# Changes to a minibinder against a blue copper domain protein

The target was a blue (type 1) copper domain-containing protein from Actinomycetota.

Target sequence: MRARLIFSGILAAAMGLSACGGSTGGSGGYVQPTGPSLASIEIDSGNLFFEPTKVEAPVGIVKIWLKNTESGSHNLVISGVPGFILEVNGDGDAQAKKVELKAGSFDFYCTLSGHRAAGMQGKLVVK

Starting minibinder, 94 residues: SLLAFLREKENMRAFTRGLSNLQMSAVGRVMERLEGSDAGPYTILRALRRAIEAAERGEEFEDDEEMTEAELREFARNNPAFAPRLRRYLRAAA

Backbone model:
């Protein structure tokens, strides 16, 4: 009986062999703003989508929920807000963080391979 | 295009039903690769199906051939939530 041989090791081998100490950059850790939020925003994730994909928020401290509605794993980052990430794994998982927003239009998206290209992205309009 | 069609929430939800995380990433990579290409809907569908199948085996495949009618029938049987939406799209695009 032929065992199932998986040829996916190429990607892992490349990552493992790099052992690059090149990541000497930024300190980790997103620090949430203190104080009450002016608004609470909910973004649902499903497998390869967000809902809604266009979100408005006031300038100031806002609480953002990511709520997963299907079995997959996803995250949400915001362009221009370094270190902000919400992560969800499996149906019904949810995470929220506060963020201080300045006026502008910012992309939010999933960073998992291929997810943004599939449509896991949206716009956060702050005014 | 079929890629724009798939990005609509309910179409994507139907298409991704039952897919693993690895299979979803494979789908996303195919959609990224084919963005802006001249590939027709049956070529896109075959690439997506083959990527899903390959991800199940931990492999990566490239495929630029069109899905045959027999393959389309089998795909529709195996994707009952997505098939009606696909049929409507294909009729409108004809």
């Amino acid at each position: 009986m032929r065992a199932r041989l998986i040829f996916s090791g190429i990607l892992a081998a490349a990552m493992g062999l790099s052992a690059c100490g090149g990541s000497t950059g930024g300190s980790g850790g997103y620090v949430q703003p203190t104080g009450p939020s002016l608004a609470s925003i909910e973004i649902d994730s499903g497998n390869l989508f967000f809902e809604p994909t266009k979100v408005e928020a006031p300038v100031g401290i806002v609480k953002i929920w990511l709520k997963n509605t299907e079995s997959g794993s996803h995250n949400l980052v915001i362009s221009g807000v370094p270190g902000f990430i919400l992560e969800v794994n499996g149906d019904g998982d949810a995470q929220a963080k506060k963020v201080e927003l300045k006026a502008g239009s910012f992309d939010f998206y999933c960073t998992l391979s291929g997810h943004r290209a599939a449509g896991m992205q949206g716009k956060l309009v702050v005014k | 295009s079929l890629l724009a069609f798939l990005r609509e929430k309910e179409n994507m939800r139907a298409f991704t039903r039952g897919l693993s995380n690895l299979q979803m990433s494979a789908v996303g990579r195919v959609m990224e690769r084919l963005e802006g290409s001249d590939a027709g809907p049956y070529t896109i569908l075959r690439a997506l199906r083959r990527a899903i199948e390959a991800a199940e085996r931990g492999e990566e495949f490239e495929d630029d051939e069109e899905m045959t009618e027999a393959e389309l029938r089998e795909f529709a049987r195996n994707n009952p939530a997505f098939a009606p939406r696909l049929r409507r799209y294909l009729r409108a695009a004809a």

All structures and binding effects described here were predicted by computation, and none was measured.

Round 1. Glu60Phe gave a better predicted binder. Position 60 lay in a binder loop, and neither the glutamate nor the phenylalanine made lasting contact with the target, so the interface did not explain the gain. This variant became the working design.

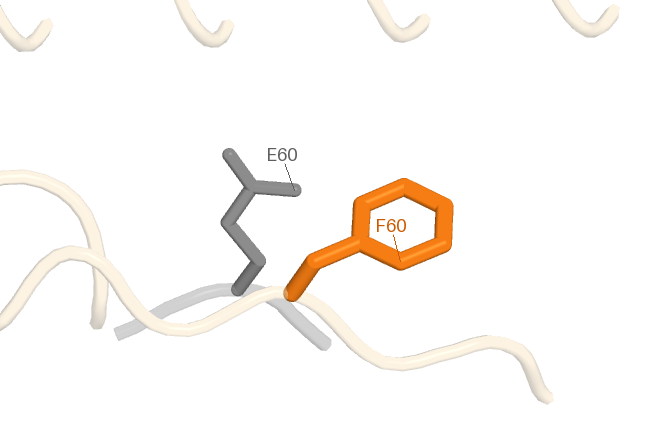
Glu60Phe, with no target residue near enough to draw; close-ups show old side chains in gray, new ones in orange and target residues in blue. These views use one predicted model apiece and draw its polar contacts as dashes; the text follows the consensus of the predictions, so the two can differ.

Round 2. With Met24Leu, the binder was predicted to hold the target about as well as the working design did. The methionine, in helix 3, had rested against target Asn47, Leu48 and His74. Leucine lost His74 but kept the others, while binder Asn21 picked up target Gly72. Either hydrophobic side chain apparently served, and the change was not kept.

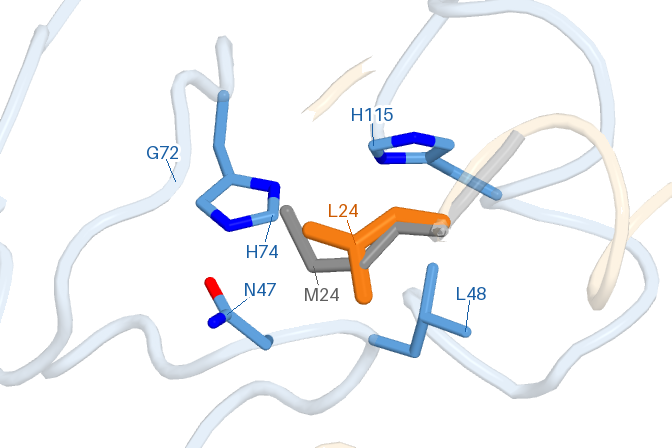
Met24Leu near target Asn47, Leu48 and His74, with the old binder laid onto the new pose.

Round 3. Once Met24Leu/Asn79His/Ala93Leu was introduced, the modelled binding became tighter. Leu24 sat as in round 2, and binder Asn21 again reached target Gly72. Positions 79, in a loop, and 93, in helix 6, had no stable target contact before or after. Since Met24Leu alone had been neutral, the gain probably involved one or both of these other changes. All three were carried forward.

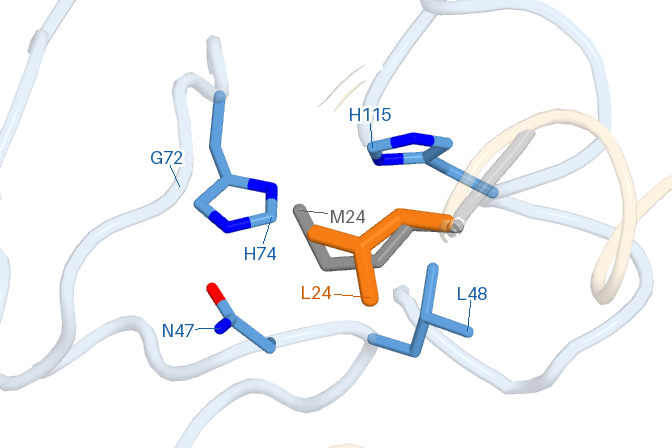
Met24Leu beside target Asn47, Leu48, Gly72 and His74.

Round 4. Ser25Asp left the binder predicted to stick about as before. The serine in helix 3 had hydrogen-bonded to the backbone of target Ser113. Aspartate bonded to target His115 instead, and binder Arg29 gained packing against target Ser113. The exchange seemed roughly even, and the working design kept serine.

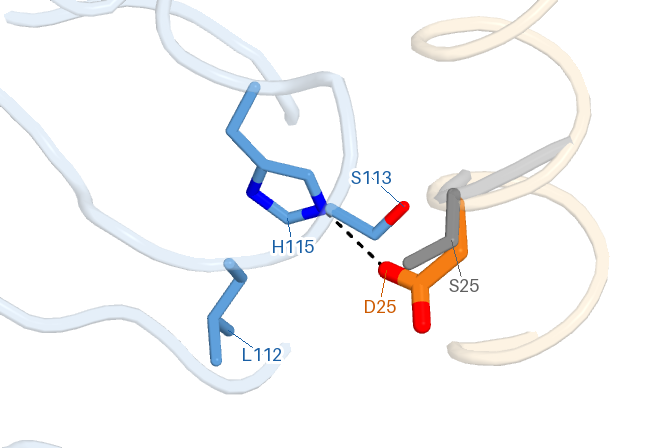
Ser25Asp with target Leu112, Ser113 and His115.

Round 5. Met12Phe produced a far worse predicted binder. From helix 2, the methionine had lain against target Leu48 and Ala118, whereas the variant could not be placed reliably on the target. A rigid ring may not fit where a flexible chain did. Methionine stayed.

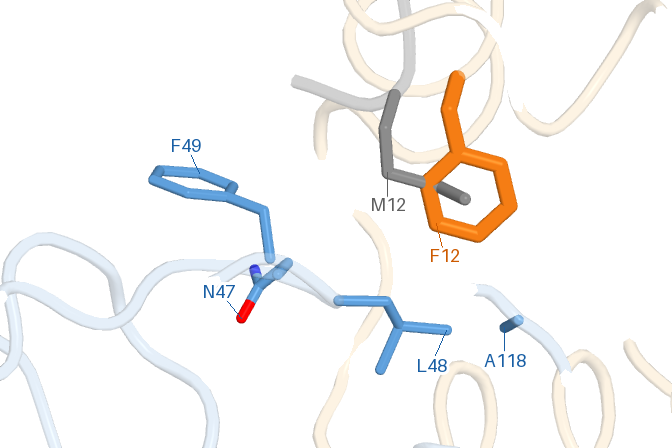
Met12Phe among target Asn47, Leu48, Phe49 and Ala118.

Round 6. With Arg7Val, the binder was expected to hold the target much more loosely. The arginine in helix 1 had hydrogen-bonded to the backbone of target Ala117 and lain along target Ala118 and Gly119. Valine only grazed that Ala118, and binder Ser25 also lost its bond to target Ser113. The site probably needed arginine's reach and hydrogen-bond donors, so losing them would be costly. The change was dropped.

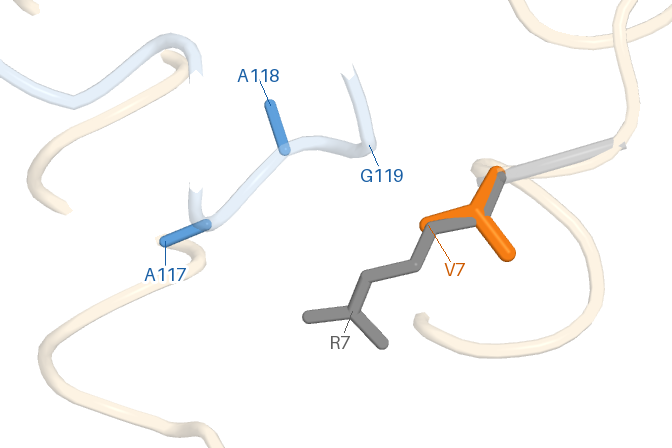
Arg7Val opposite target Ala117, Ala118 and Gly119.

Round 7. Once Asn21Gln/Leu24Gln/Ser25Ala went into helix 3, predicted binding became far weaker. Binder Asn21 had hydrogen-bonded to target Ser73, including its backbone, Leu24 had covered target Asn47 and Leu48, and Ser25 had bonded to target Ser113. Alanine lacks the hydroxyl for that last bond, but with no trustworthy pose and several changes at once, the cause remained open. None was kept.

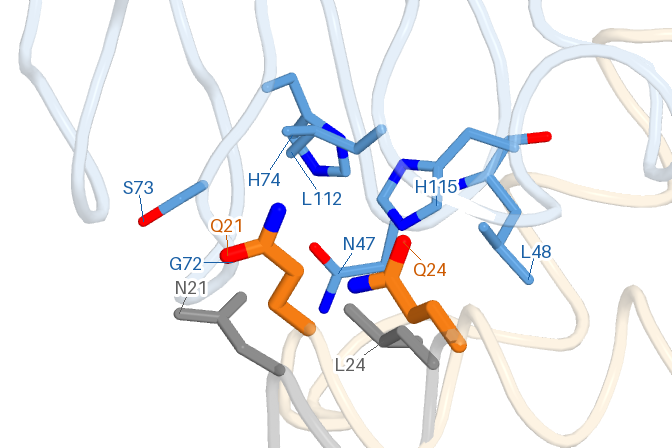
Leu24Gln and Asn21Gln near target Asn47, Leu48 and Ser73, with the variant laid onto the earlier pose.

Round 8. Put simply, Lys9Arg/Ala81Arg made the binder stick less tightly in the prediction. Arg9, in helix 2, kept the lysine's packing against target Phe49 and Glu51 and added a salt bridge to that glutamate. Binder loop position 81 had no persistent target contact either way. The contacts did not account for the loss, and the pair was discarded.

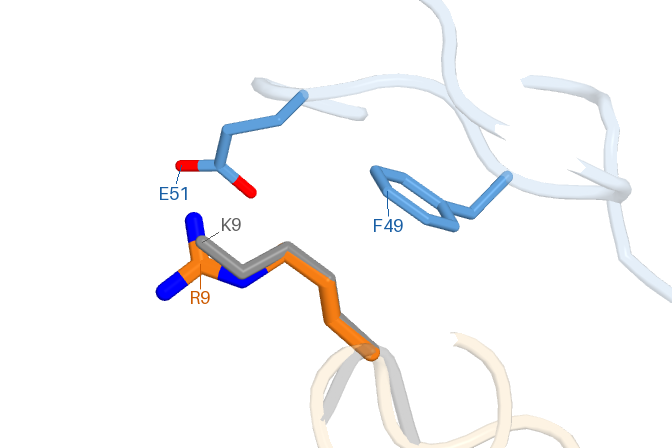
Lys9Arg beside target Phe49 and Glu51, with the old binder laid onto the new pose.

Round 9. Arg13Glu/Leu19Asp/Leu24Met came out as a far worse predicted binder, with no dependable placement. Arg13, in helix 2, had leaned on target Phe49 and formed a salt bridge with target Glu70, while the binder's loop residue Leu19 had brushed target Asn47 and Ser71. Methionine had already been tolerated at position 24, so the new negative charges were the likelier cause. The working design stood.

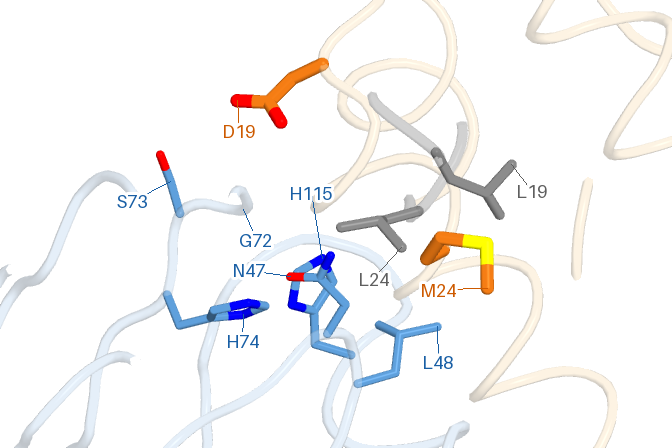
Leu24Met and Leu19Asp near target Asn47, Leu48 and Ser73, with the variant laid onto the earlier pose.

Round 10. With Ser25Tyr/Arg29Thr, the modelled hold on the target was much looser. Both original residues in helix 3 had hydrogen-bonded to target Ser113. Tyrosine merely rested against it, and threonine scarcely reached target Gly114. The lost bonds plausibly outweighed a new salt bridge from binder Lys9 to target Glu51. Neither change was retained.

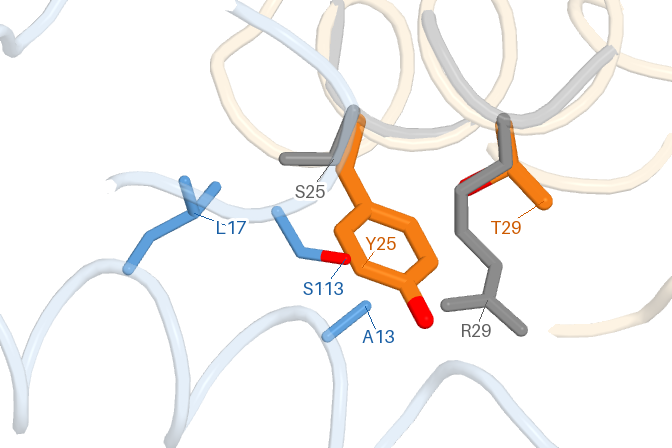
Ser25Tyr/Arg29Thr with target Ala13, Leu17 and Ser113, the old binder laid onto the new pose.

Round 11. Once Lys9Arg/Asn21Leu/Glu32Arg was introduced, the computed binding became much weaker, and no clear pose emerged. Binder Lys9 had contacted target Phe49 and Glu51, and binder Glu32, in helix 3, target Ala117. A leucine side chain could not reproduce Asn21's hydrogen bonding to target Ser73, which may have contributed, though the changes were not separated. All were set aside.

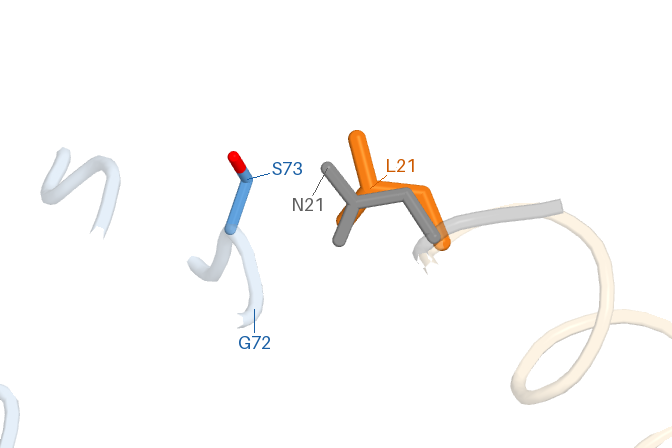
Asn21Leu by target Gly72 and Ser73, with the variant laid onto the earlier pose.

Round 12. Lys9Arg/Asn21Glu was predicted to make the binder stick far less tightly. Yet Arg9 still met target Phe49 and Glu51, and Glu21 preserved the contact with target Gly72 and the hydrogen bonding to target Ser73. The contacts thus explained little. Stripping water from a carboxylate may have been costly, but Lys9Arg could also have contributed. The pair was dropped.

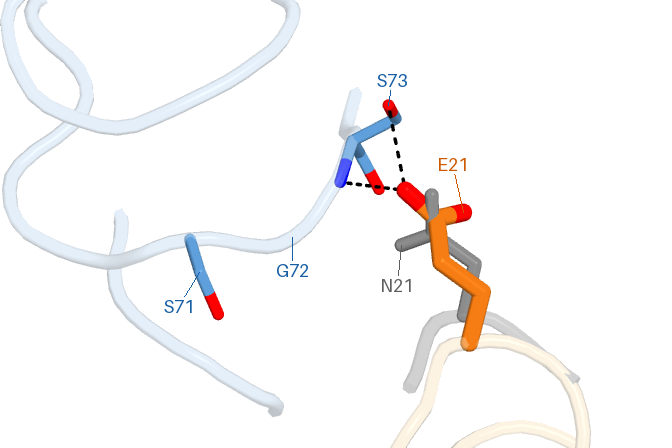
Asn21Glu alongside target Ser71, Gly72 and Ser73.

Round 13. Lys9Arg/Asn21Pro/Gly28Arg yielded a far worse predicted binder whose position on the target was uncertain. Proline lacks the side-chain amide with which Asn21 had engaged target Ser73. Gly28, in helix 3, had lightly touched target Gly114, Ala117 and Ala118, perhaps leaving little room for arginine. No single change could be blamed, and none was kept.

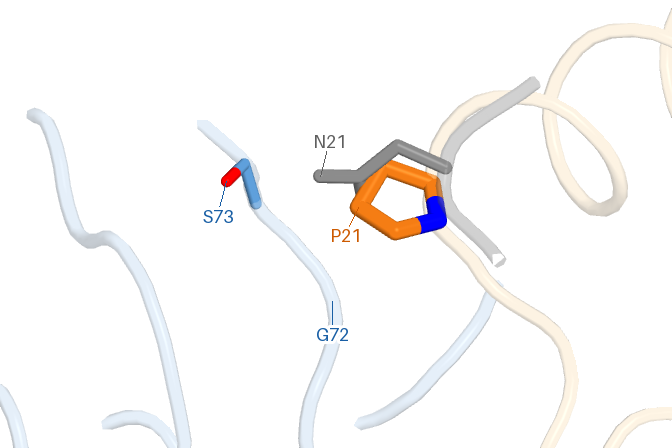
Asn21Pro by target Gly72 and Ser73, with the variant laid onto the earlier pose.

Round 14. With Leu24Gln/Glu32Gln, the binder was expected to bind much more loosely. Gln24 still lay against target Asn47 and Leu48, and Gln32 against target Ala117, so the partners were unchanged. A polar amide may have suited the target's leucine poorly, or the charge of binder Glu32 may have mattered. The variant was not carried forward.

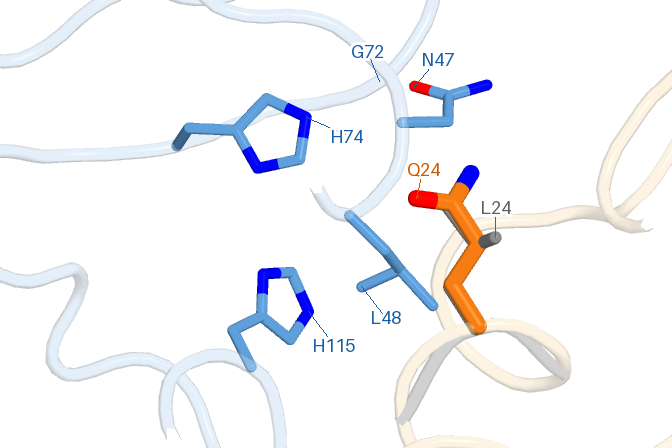
Leu24Gln near target Asn47, Leu48 and His74, with the old binder laid onto the new pose.

Round 15. Once Met12Leu/Arg13Glu was in place, predicted binding became far weaker. Leu12 kept target Leu48 but traded target Ala118 for Phe49, and Glu13 put a negative charge beside target Glu70, where the salt bridge had been. The binder shifted, its Arg7 losing packing against target Ala118 and Gly119, and its Lys9 against target Glu51. Repulsion was a plausible contributor, and both changes were discarded.

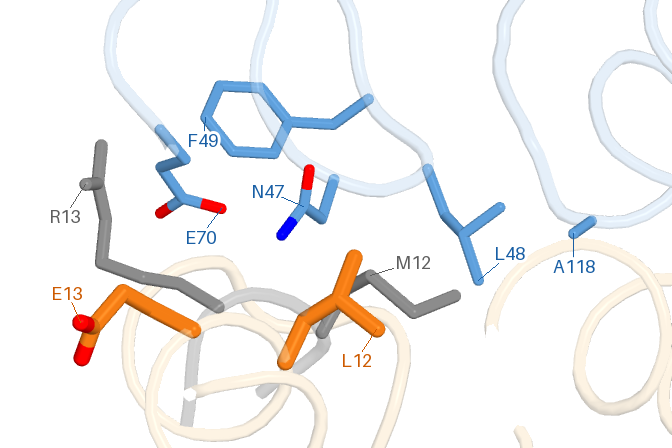
Met12Leu/Arg13Glu with target Leu48, Phe49, Glu70 and Ala118.

Round 16. Put simply, Phe61Val/Ala76Glu made the binder stick more tightly in the prediction. Neither position 61, in a loop, nor 76, in helix 5, engaged the target consistently before or after, so the contacts offered no explanation. Both changes joined the working design.

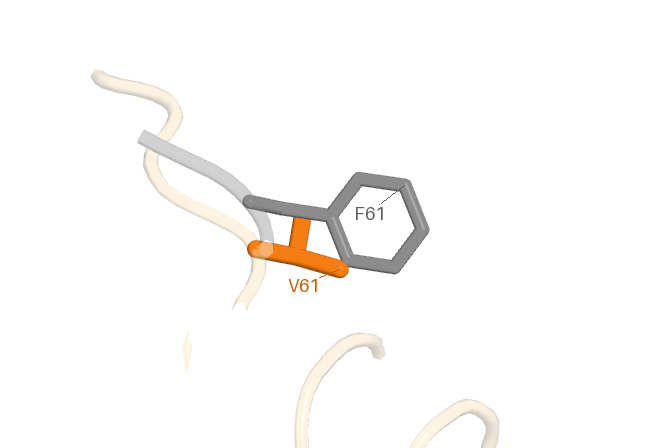
Phe61Val, with no target residue close enough to draw.

Round 17. Ser25Asp/Asp38Gly gave a worse predicted binder. Asp25 again exchanged target Ser113 for His115, and this time binder Thr16 lost its hydrogen bond to the backbone of target Asn47. Binder loop position 38 had no lasting target contact in either form. Because Ser25Asp had been neutral earlier, the glycine or the newer background may have made the difference. The pair was not kept.

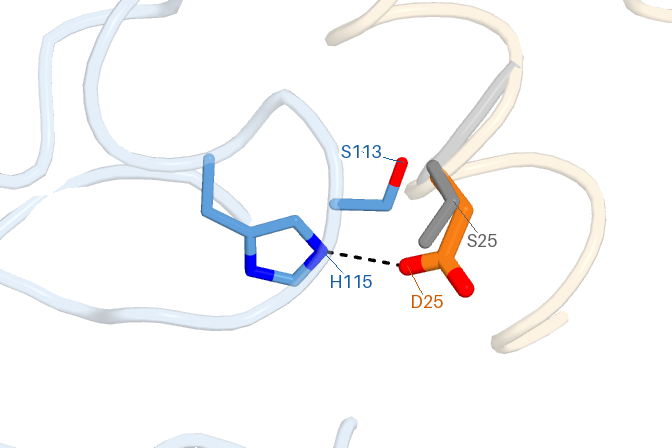
Ser25Asp next to target Ser113 and His115.

Round 18. With Arg7Leu/Arg13Glu/Asn21Leu, the binder was predicted to hold far more loosely and had no reliable pose. The changes removed side chains that had hydrogen-bonded to target Ala117 and Ser73, along with binder Arg13, which by now only rested against target Phe49. Their separate costs were unknown, and the working design stayed as it was.

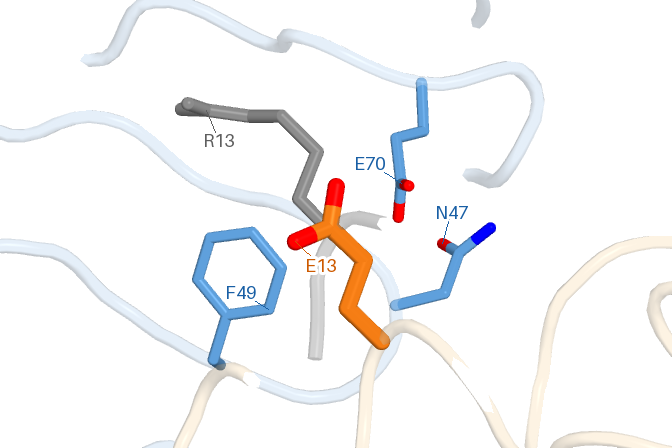
Arg13Glu near target Asn47, Phe49 and Glu70.

The best design overall came from round 16 and carried Met24Leu/Glu60Phe/Phe61Val/Ala76Glu/Asn79His/Ala93Leu. It was predicted to bind far better than the start, with a confidently modelled interface.

Final sequence: SLLAFLREKENMRAFTRGLSNLQLSAVGRVMERLEGSDAGPYTILRALRRAIEAAERGEFVEDDEEMTEAELREFERNHPAFAPRLRRYLRALA

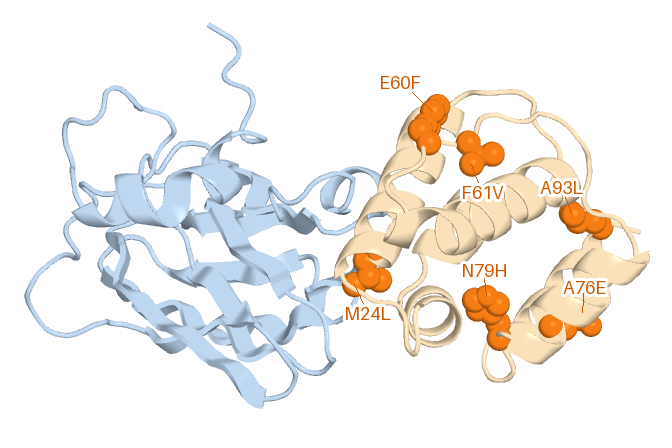
The final complex, with the target pale blue, the binder pale orange and side chains that differ from the start as orange spheres.

The predictions favored preserving the interface chemistry, and every gain included changes at positions without steady target contact. The hydrophobic center placed binder Met12, Leu24 and Val27 against target Leu48, and binder Met12 and Met31 against target Ala118. Position 24 accepted leucine or methionine, while position 12 preferred methionine to phenylalanine.

Around that center, the favored design hydrogen-bonded through Arg7 to target Ala117, Thr16 to target Asn47, Asn21 to target Ser73, and Ser25 and Arg29 to target Ser113. Binder Lys9 and Arg13 lay against target Phe49, bringing positive charge near target Glu51 and Glu70, and binder Glu32 rested on target Ala117.

The clearest things to avoid, by prediction, were a short hydrophobic side chain at binder position 7 and an aromatic ring at 12. On the less certain evidence of combined changes, the predictions also disfavored arginine at 9, an acid at 13, glutamine at 24, replacing Asn21, and giving up the hydrogen bonds of Ser25 and Arg29 together.